User: The target is a TF-B3 domain-containing protein from Acereae, possibly a single domain of it: METIFSKQLSDTDVNQRLAIPSEKLDQIAPLSLGQEKRIAVIDDNEHPWNFRLSTRNEGNYLKPVISGKEWRQFVKERGLHKGHKITFYRETIENNEVRFRIGIELVEFVLFGAPMRPAA
The starting binder is this nanobody: QVQLQESGGGLVMTGGSLRLSCAVSGRTSSVDAVAWFRQAPGKEREFVSGMNFLLDTTYSADSVKDRFTISRDKTKNTVYLQMNSLKPEDTAVYYCAASDVFRPVPSPRESFYEYWGQGTQVTVSS

Structure prediction before any mutation:
């Protein structure tokens, strides 16, 4: 499995749409300005999702985002909040099949040298 | 919705060639992949060949990759399966299937495809 990108989630990522690093878009799908595609993504519980990937025009460059009903459902079902980390992967399996995966991890807080778990 | 109609099936002699067509209609701009599957009598349906529309990437099963070629005509919304050097074991009902979900390489899995045609019979005689 190869990492495409990782990020800590912002409020916008959780409540509206996940911003994708623009330089990583072609590793997912080479979309043109204003284009959108549903992309198949498997989570770390082996649950399949069909996220909406799209581009927005921001001056001279594309702003890729994941959005829509399935993204919001994923966020809700996994209890994702601001500060949680997601990682997007590319996986090549037998028969040259290529799949996208999404993993999550909770951000641990450190207080006086000791790790503490977030509430969710 | 997306609708698929296969054509071009028939009877052909061993060593012969046949071209199948899959006409795609309805919401054609939403289609990201088309694949051919086949089902021989008494066997499970199996993947033959598929095409990704965004990248024009193709993938074919090992048993057919040297003999079968998938292609499309964008102006006619039609996907083709050119079958050469046909063998009796290629005898099957051939189905085209479509997905409106993007993958970098066409999936060989039936569950990936939401839309299916009715099938066309191919019979290869000795």
């Amino acid at each position: 499995m190869e990492t495409i990108f990782s990020k800590q989630l912002s409020d916008t990522d959780v409540n509206q749409r996940l911003a994708i690093p623009s330089e990583k878009l072609d590793q997912i799908a080479p979309l043109s300005l204003g284009q959108e595609k549903r992309i198949a993504v498997i989570d770390d519980n082996e649950h399949p999702w069909n996220f909406r990937l799209s581009t927005r025009n921001e001056g001279n460059y594309l702003k890729p985002v994941i959005s829509g009903k399935e993204w919001r459902q994923f966020v809700k079902e996994r209890g994702l909040h601001k500060g949680h980390k997601i990682t997007f992967y590319r996986e090549t399996i037998e028969n040259n099949e290529v799949r996208f995966r999404i993993g999550i991890e909770l951000v641990e807080f450190v207080l006086f040298g000791a790790p503490m778990r977030p509430a969710a | 919705q997306v609708q698929l109609q296969e054509s071009g099936g028939g009877l052909v002699m061993t060593g012969g060639s046949l071209r199948l067509s899959c006409a795609v209609s309805g919401r054609t701009s939403s289609v990201d992949a088309v694949a051919w599957f086949r089902q021989a009598p008494g066997k499970e349906r199996e993947f033959v060949s598929g095409m990704n529309f965004l990248l024009d990437t193709t993938y074919s099963a090992d048993s057919v990759k040297d003999r079968f070629t998938i292609s499309r005509d964008k102006t006619k919304n039609t996907v083709y399966l050119q079958m050469n050097s046909l063998k009796p074991e290629d005898t099957a009902v051939y189905y085209c299937a479509a997905s409106d979900v993007f993958r970098p390489v066409p999936s060989p899995r039936e569950s990936f495809y939401e839309y299916w045609g009715q099938g066309t019979q191919v019979t290869v005689s000795s």
Where do they meet?

Expert: The site centres on target strand residues Lys37 to Ala40 and Glu97 to Phe100, plus loop residues Ala29 and Pro30. The nanobody's CDR3 loop supplies most of the contact, joined by CDR1 and CDR2. Numbering is sequential along each chain. All structures and binding effects here are computed, and only experiments could confirm them.

User: With the starting design as the reference, would Asp32Gln + Pro104Met be worth keeping?

Expert: No, predicted binding declines sharply. In the reference, binder Asp32 forms a salt bridge with target Lys37, and binder Pro104 rests against target Val98 and Phe100. The candidate cannot be placed reliably on the target. Losing the charge, the proline's rigidity or both could be responsible.

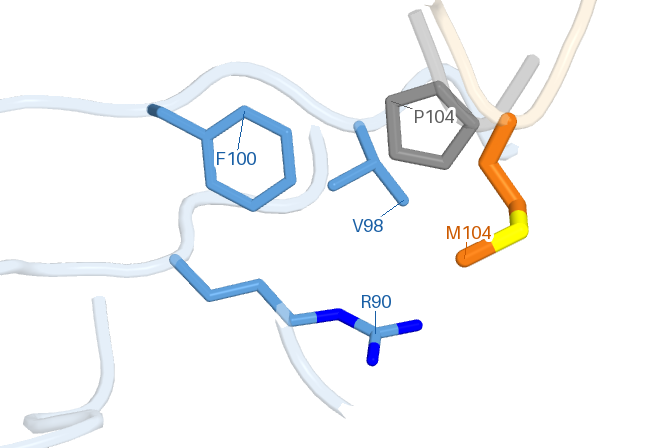
Pro104Met, with the old side chain in gray, the new in orange, and target Arg90, Val98 and Phe100 in blue. Only one of the repeated predictions is pictured each time, with dashes for its possible hydrogen bonds; some don't hold up in repeat predictions, and the text doesn't count them.

User: Does the Asp32Glu + Arg103Leu candidate hold onto the target as well as the reference?

Expert: Yes, and it is predicted to hold better, becoming the new reference. Glu32 in CDR1 preserves the salt bridge to target Lys37, which binder Leu54 now also touches. Leu103 in CDR3 keeps the contact with target Ala40 and adds target Phe100, a natural partner for a hydrophobic side chain. Neither mutation can be credited alone.

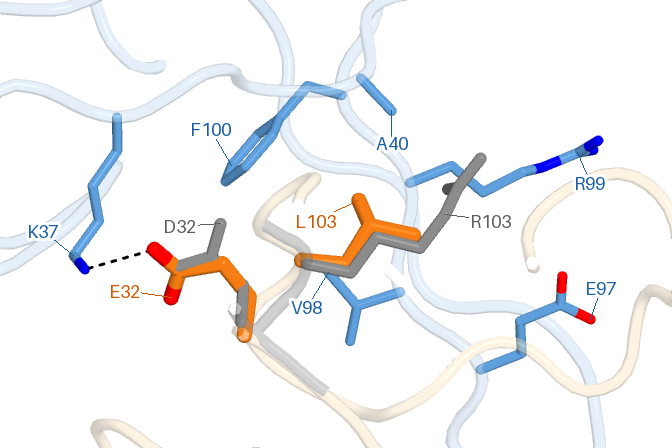
Asp32Glu + Arg103Leu, with target residues including Lys37, Ala40 and Phe100.

User: Characterise the effect of Tyr59Ala on binding.

Expert: Favourable: computed binding improves, and the mutation joins the reference. Tyr59 in CDR2 lies against target Asn95, whereas alanine makes no lasting contact. The contacts do not explain the gain.

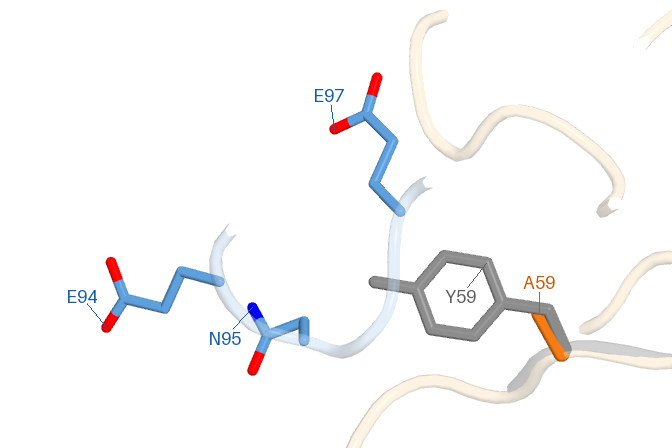
Tyr59Ala, with target Glu94, Asn95 and Glu97.

User: Would you expect Phe102Glu + Pro108Thr to loosen the binder's hold?

Expert: Yes, the predicted hold loosens greatly. Phe102 in CDR3 nestles against target Ala29, Lys37 and Ile39, while its backbone hydrogen-bonds to those of target Arg38 and Ala40. Binder Pro108 touches target Glu97. The candidate has no dependable bound structure. A carboxylate probably suits the ring's largely nonpolar surroundings poorly, though the threonine may also contribute.

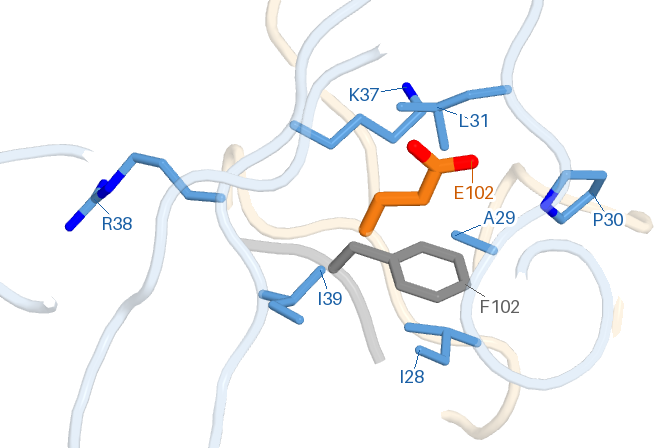
Phe102Glu overlaid on the reference pose, with target residues including Ala29, Lys37 and Ile39.

User: In what direction, if any, would Glu32Asn + Pro108Arg move binding?

Expert: Steeply downward in the prediction. Neutral Asn32 only grazes target Lys37, losing the salt bridge, and binder Leu54 loses its contact with that lysine too. Binder Arg108 still touches target Glu97, adding a backbone hydrogen bond to it and contact with target Asn95. The lost charge pair may outweigh these additions, or removing the proline may itself be costly.

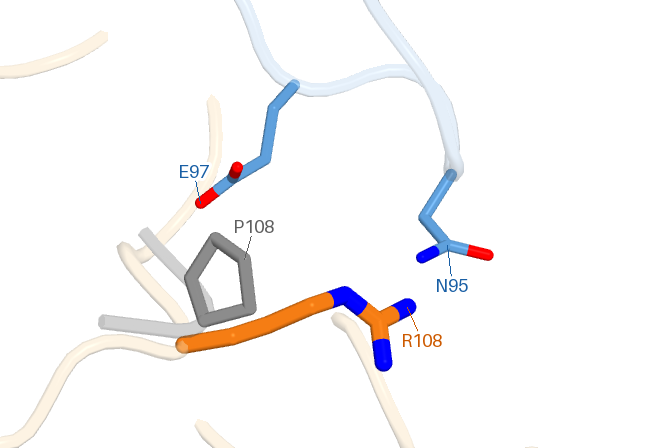
Pro108Arg, with target Asn95 and Glu97.

User: If Leu103Tyr + Pro104Trp were adopted, would it be worth keeping?

Expert: No, modelled binding falls a long way. In the reference, both CDR3 residues touch target Phe100, with the leucine also on target Ala40 and the proline on target Val98. The candidate's placement is uncertain, but two large aromatics may be more than this surface accommodates.

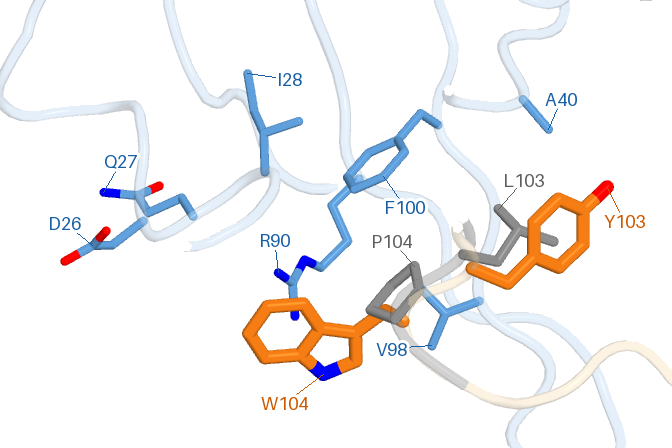
Leu103Tyr + Pro104Trp overlaid on the reference pose, with target residues including Ala40, Val98 and Phe100.

User: Does Pro108Tyr + Arg109Trp hold on as well as the reference?

Expert: No, it is predicted to hold far less well. Both original CDR3 residues engage target Glu97, the proline by packing and the arginine by a salt bridge. No trustworthy arrangement emerges for the candidate. Its aromatics cannot reproduce the charge pair and might also reshape the loop.

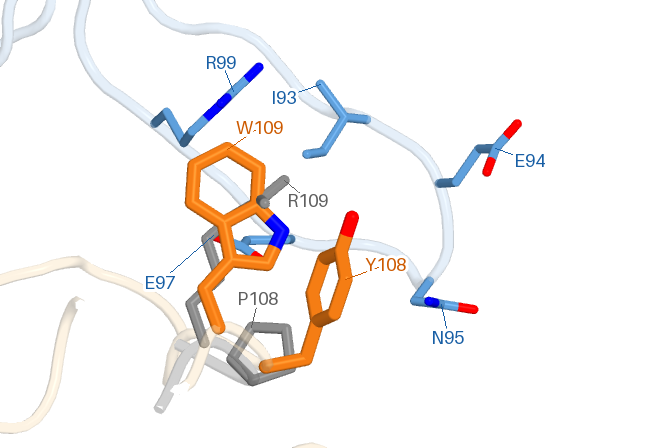
Pro108Tyr + Arg109Trp, with target residues including Asn95, Glu97 and Arg99.

User: How would you characterise the effect of Val105Phe?

Expert: Strongly unfavourable for predicted binding. Val105 in CDR3 touches target Val98. Phenylalanine keeps that contact and reaches target Asn96, but binder Arg109 loses its salt bridge with target Glu97. Fitting this particular ring seems to cost more elsewhere than it gains locally.

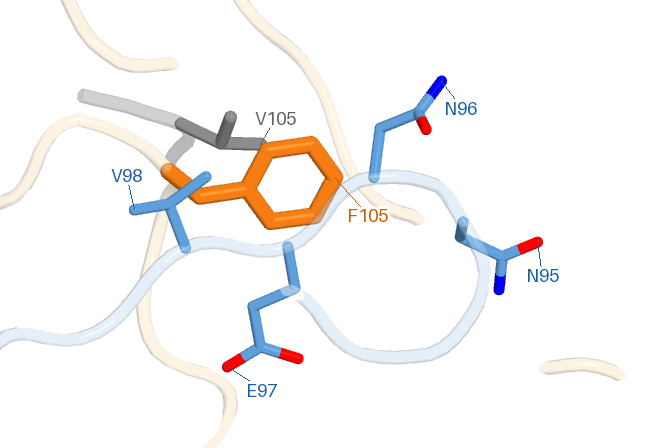
Val105Phe, with target Asn95 through Val98.

User: Would you expect Leu103Lys to loosen the hold?

Expert: Yes, the computed hold is much looser. Binder Lys103 stays on target Ala40 and gains a salt bridge with target Glu97, but gives up the leucine's contact with target Phe100. The lysine might compete with binder Arg109 for that glutamate, although the contacts do not establish this. An extra salt bridge is no guarantee of improvement.

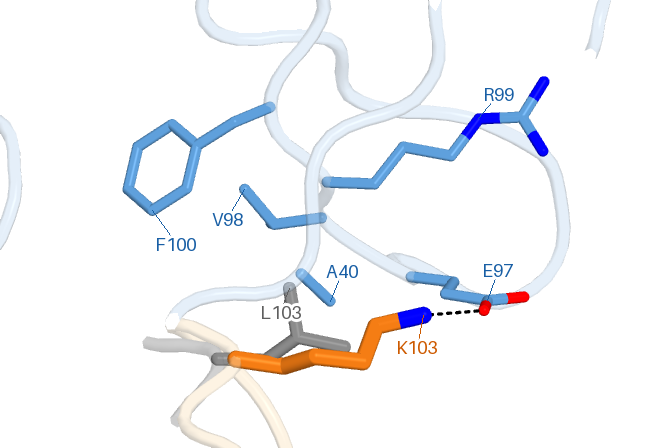
Leu103Lys, with target residues including Ala40, Glu97 and Phe100.

User: Which way, if any, would Leu55Tyr + Pro104Leu move binding?

Expert: Far downward, as modelled. Leu55 in CDR2 normally leans on target Pro30, and binder Pro104 on target Val98 and Phe100. The candidate's contacts cannot be assigned reliably. Leucine keeps position 104 hydrophobic, so proline's shape may be what matters there, but the bulkier Tyr55 could equally be at fault.

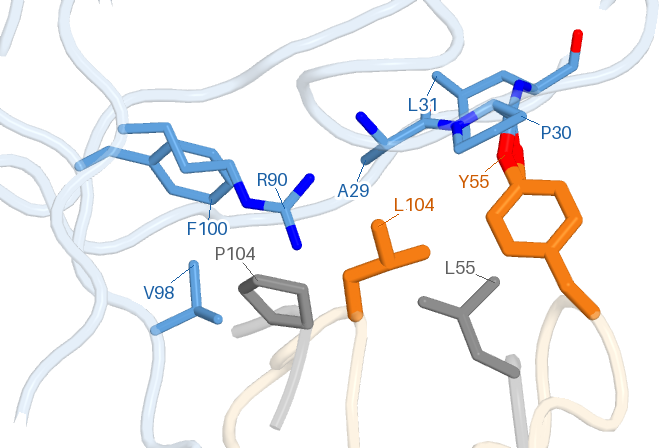
Leu55Tyr + Pro104Leu, with target residues including Pro30, Val98 and Phe100.

User: Would Leu103Arg + Phe112Asp be worth adopting?

Expert: Yes, predicted binding improves, and this becomes the reference. Binder position 103 returns to its original arginine, touching target Ala40 but no longer Phe100. Phe112 in CDR3 only brushes target Ala40, and aspartate there has no persistent contact. The contacts leave the gain unexplained and the credit undivided, but the leucine's reach to target Phe100 appears dispensable.

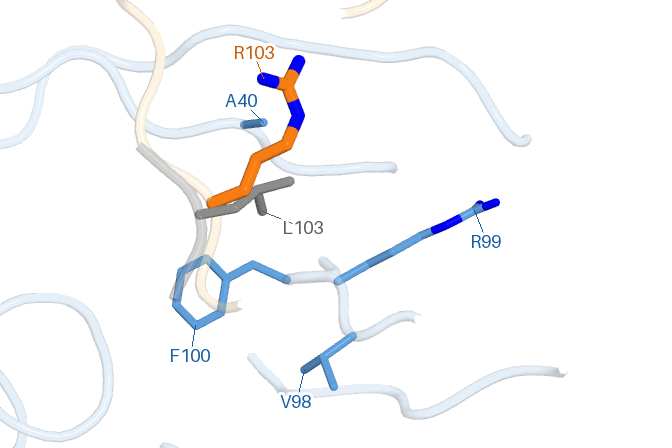
Leu103Arg, with target Ala40, Val98, Arg99 and Phe100.

User: With Pro104Asn + Pro108Trp, does the binder hold on as well as before?

Expert: No, its expected hold is far weaker. Binder Pro104 lies across target Val98, Arg99 and Phe100 in the reference, and binder Pro108 against target Glu97. With both replaced, no clear binding mode emerges. Prolines restrict the backbone, so their loss may leave CDR3 less able to keep its shape.

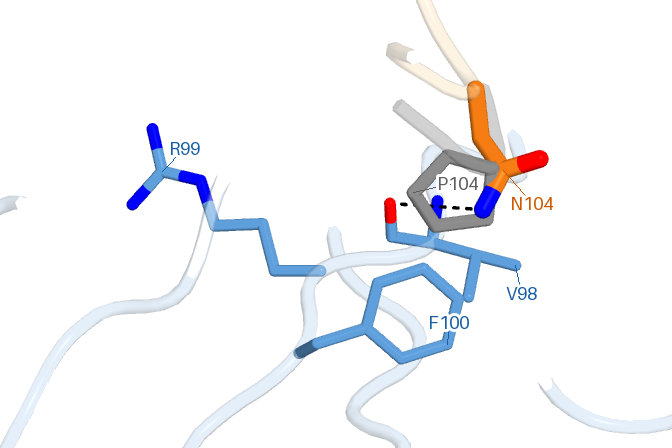
Pro104Asn, with target Val98, Arg99 and Phe100.

User: Characterise what Ser107Arg does to binding.

Expert: It is very unfavourable in the prediction. Ser107 in CDR3 hardly reaches target Glu97. Arginine packs against that glutamate and forms a salt bridge, but binder Arg109 loses its own bridge to it. The new charge also sits near positively charged target Arg99, so the mutation seems to swap one bridge for another while adding repulsion.

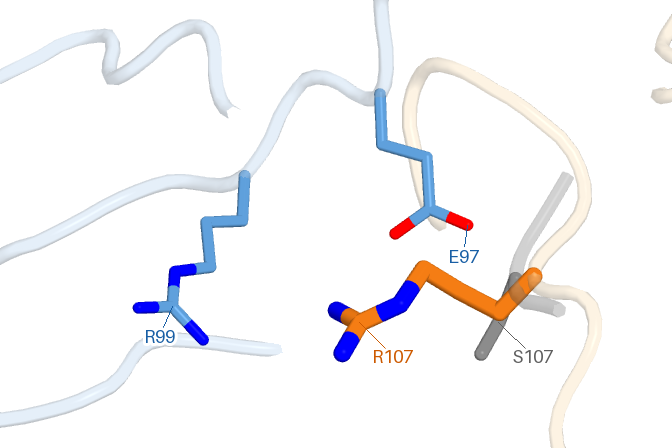
Ser107Arg, with target Glu97 and Arg99.

User: Would Ser107Lys + Pro108Asn loosen the hold?

Expert: Yes, the modelled hold weakens severely. The reference meets target Glu97 lightly through the serine and more fully through the proline, while the candidate finds no convincing position. Another positive charge near binder Arg109, a more flexible loop or both could account for it.

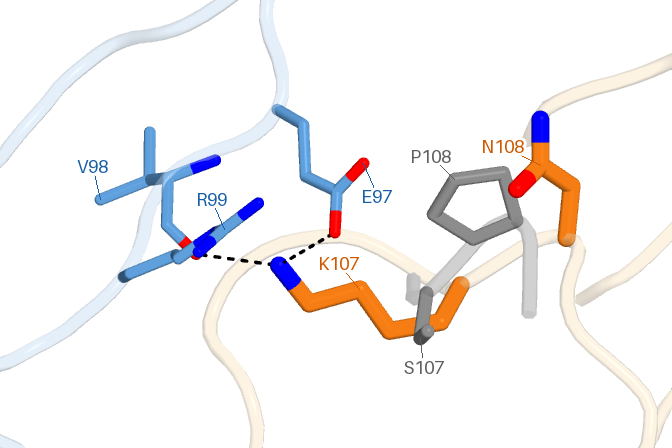
Ser107Lys + Pro108Asn, with target Glu97, Val98 and Arg99.

User: In what direction, if any, would Glu32Leu + Arg103Val shift binding?

Expert: Downward, by a large predicted margin. Binder Glu32 pairs with target Lys37, and binder Arg103 rests on target Ala40. The candidate's structure is too uncertain to read contacts from. Leucine cannot form the salt bridge, a plausible cause, though the valine's share is unknown.

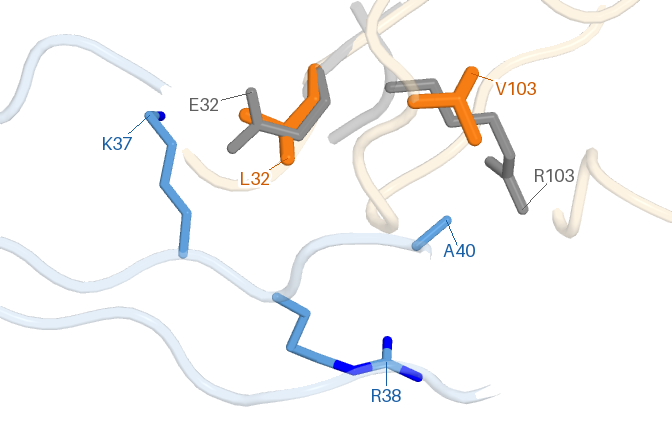
Glu32Leu + Arg103Val overlaid on the reference pose, with target Lys37, Arg38 and Ala40.

User: If Arg109Phe were adopted, would it be worth keeping?

Expert: No, computed binding declines, though less drastically than with the previous candidate. Binder Phe109 merely rests against target Glu97, where arginine forms a salt bridge. That bridge appears to be worth more than any relief from removing a positive charge near target Arg99.

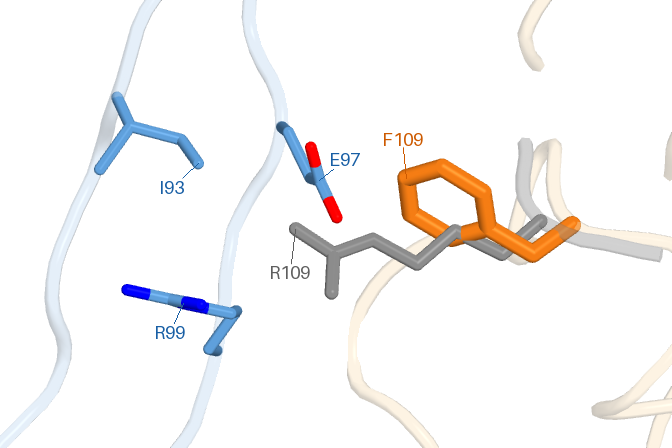
Arg109Phe, with target Ile93, Glu97 and Arg99.

User: Does the Val105Tyr candidate hold on as well as the reference?

Expert: Yes, and even better by prediction, so it becomes the reference. Binder Tyr105 keeps the valine's contact with target Val98, adds target Asn96 and Glu97, and hydrogen-bonds to the backbone of target Asn95. Binder Phe102 gains contact with target Lys37, and binder Arg109 keeps its bridge. The hydroxyl may anchor the ring in a way phenylalanine cannot, but the Val105Phe candidate also differs at binder positions 103 and 112, so the comparison is imperfect.

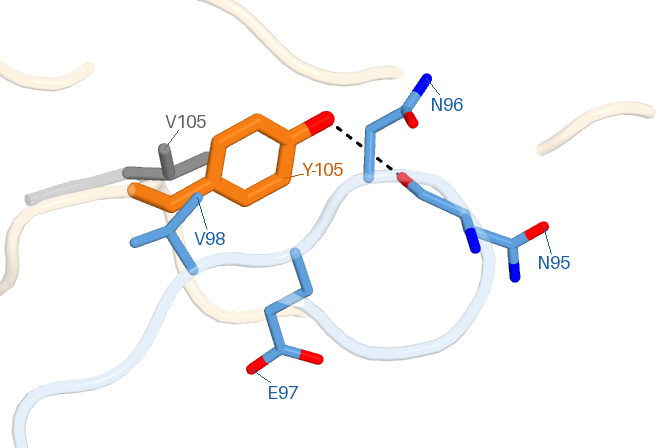
Val105Tyr, with target Asn95 through Val98.

User: Which design is best overall?

Expert: The best by prediction is this latest reference: QVQLQESGGGLVMTGGSLRLSCAVSGRTSSVEAVAWFRQAPGKEREFVSGMNFLLDTTASADSVKDRFTISRDKTKNTVYLQMNSLKPEDTAVYYCAASDVFRPYPSPRESDYEYWGQGTQVTVSS
It carries Asp32Glu + Tyr59Ala + Val105Tyr + Phe112Asp. Its interface is modelled with confidence, and its predicted binding is far better than the starting design's.

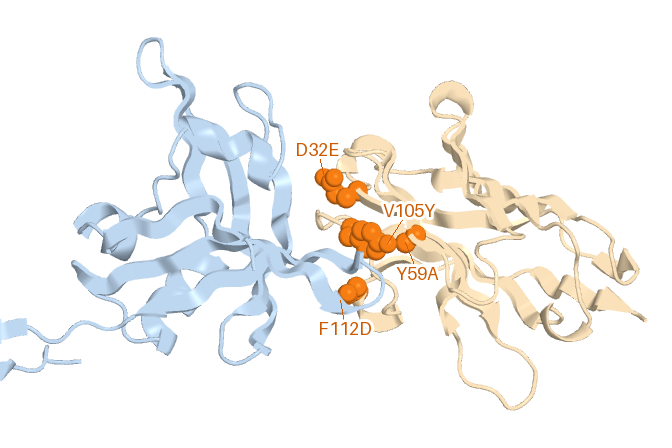
The final complex, with the target in pale blue, the binder in pale orange and side chains that differ from the start as orange spheres.

User: What does this target want from a binder?

Expert: The predictions favour a hydrophobic CDR3 core. Binder Val101 and Phe102 lie along target Arg38 to Ala40, secured by backbone hydrogen bonds, while binder Pro104 covers target Val98 to Phe100. Tyrosine at binder position 105 extends that patch and adds a hydrogen bond, and binder Leu54 covers target Ala29 and Pro30.

Around the core they favour complementary charges: binder Glu32, Asp100 and Arg109 facing target Lys37, Arg38 and Glu97, respectively. They also favour alanine at binder position 59 and Arg103 together with Asp112, for unclear reasons.

They disfavour neutralising binder position 32 or replacing Phe102, Pro104 or Pro108, although that evidence comes entirely from paired mutations. Lysine at 103 and positive charge at 107 also fare poorly. Above all, they favour new contacts that leave binder Arg109 paired with target Glu97.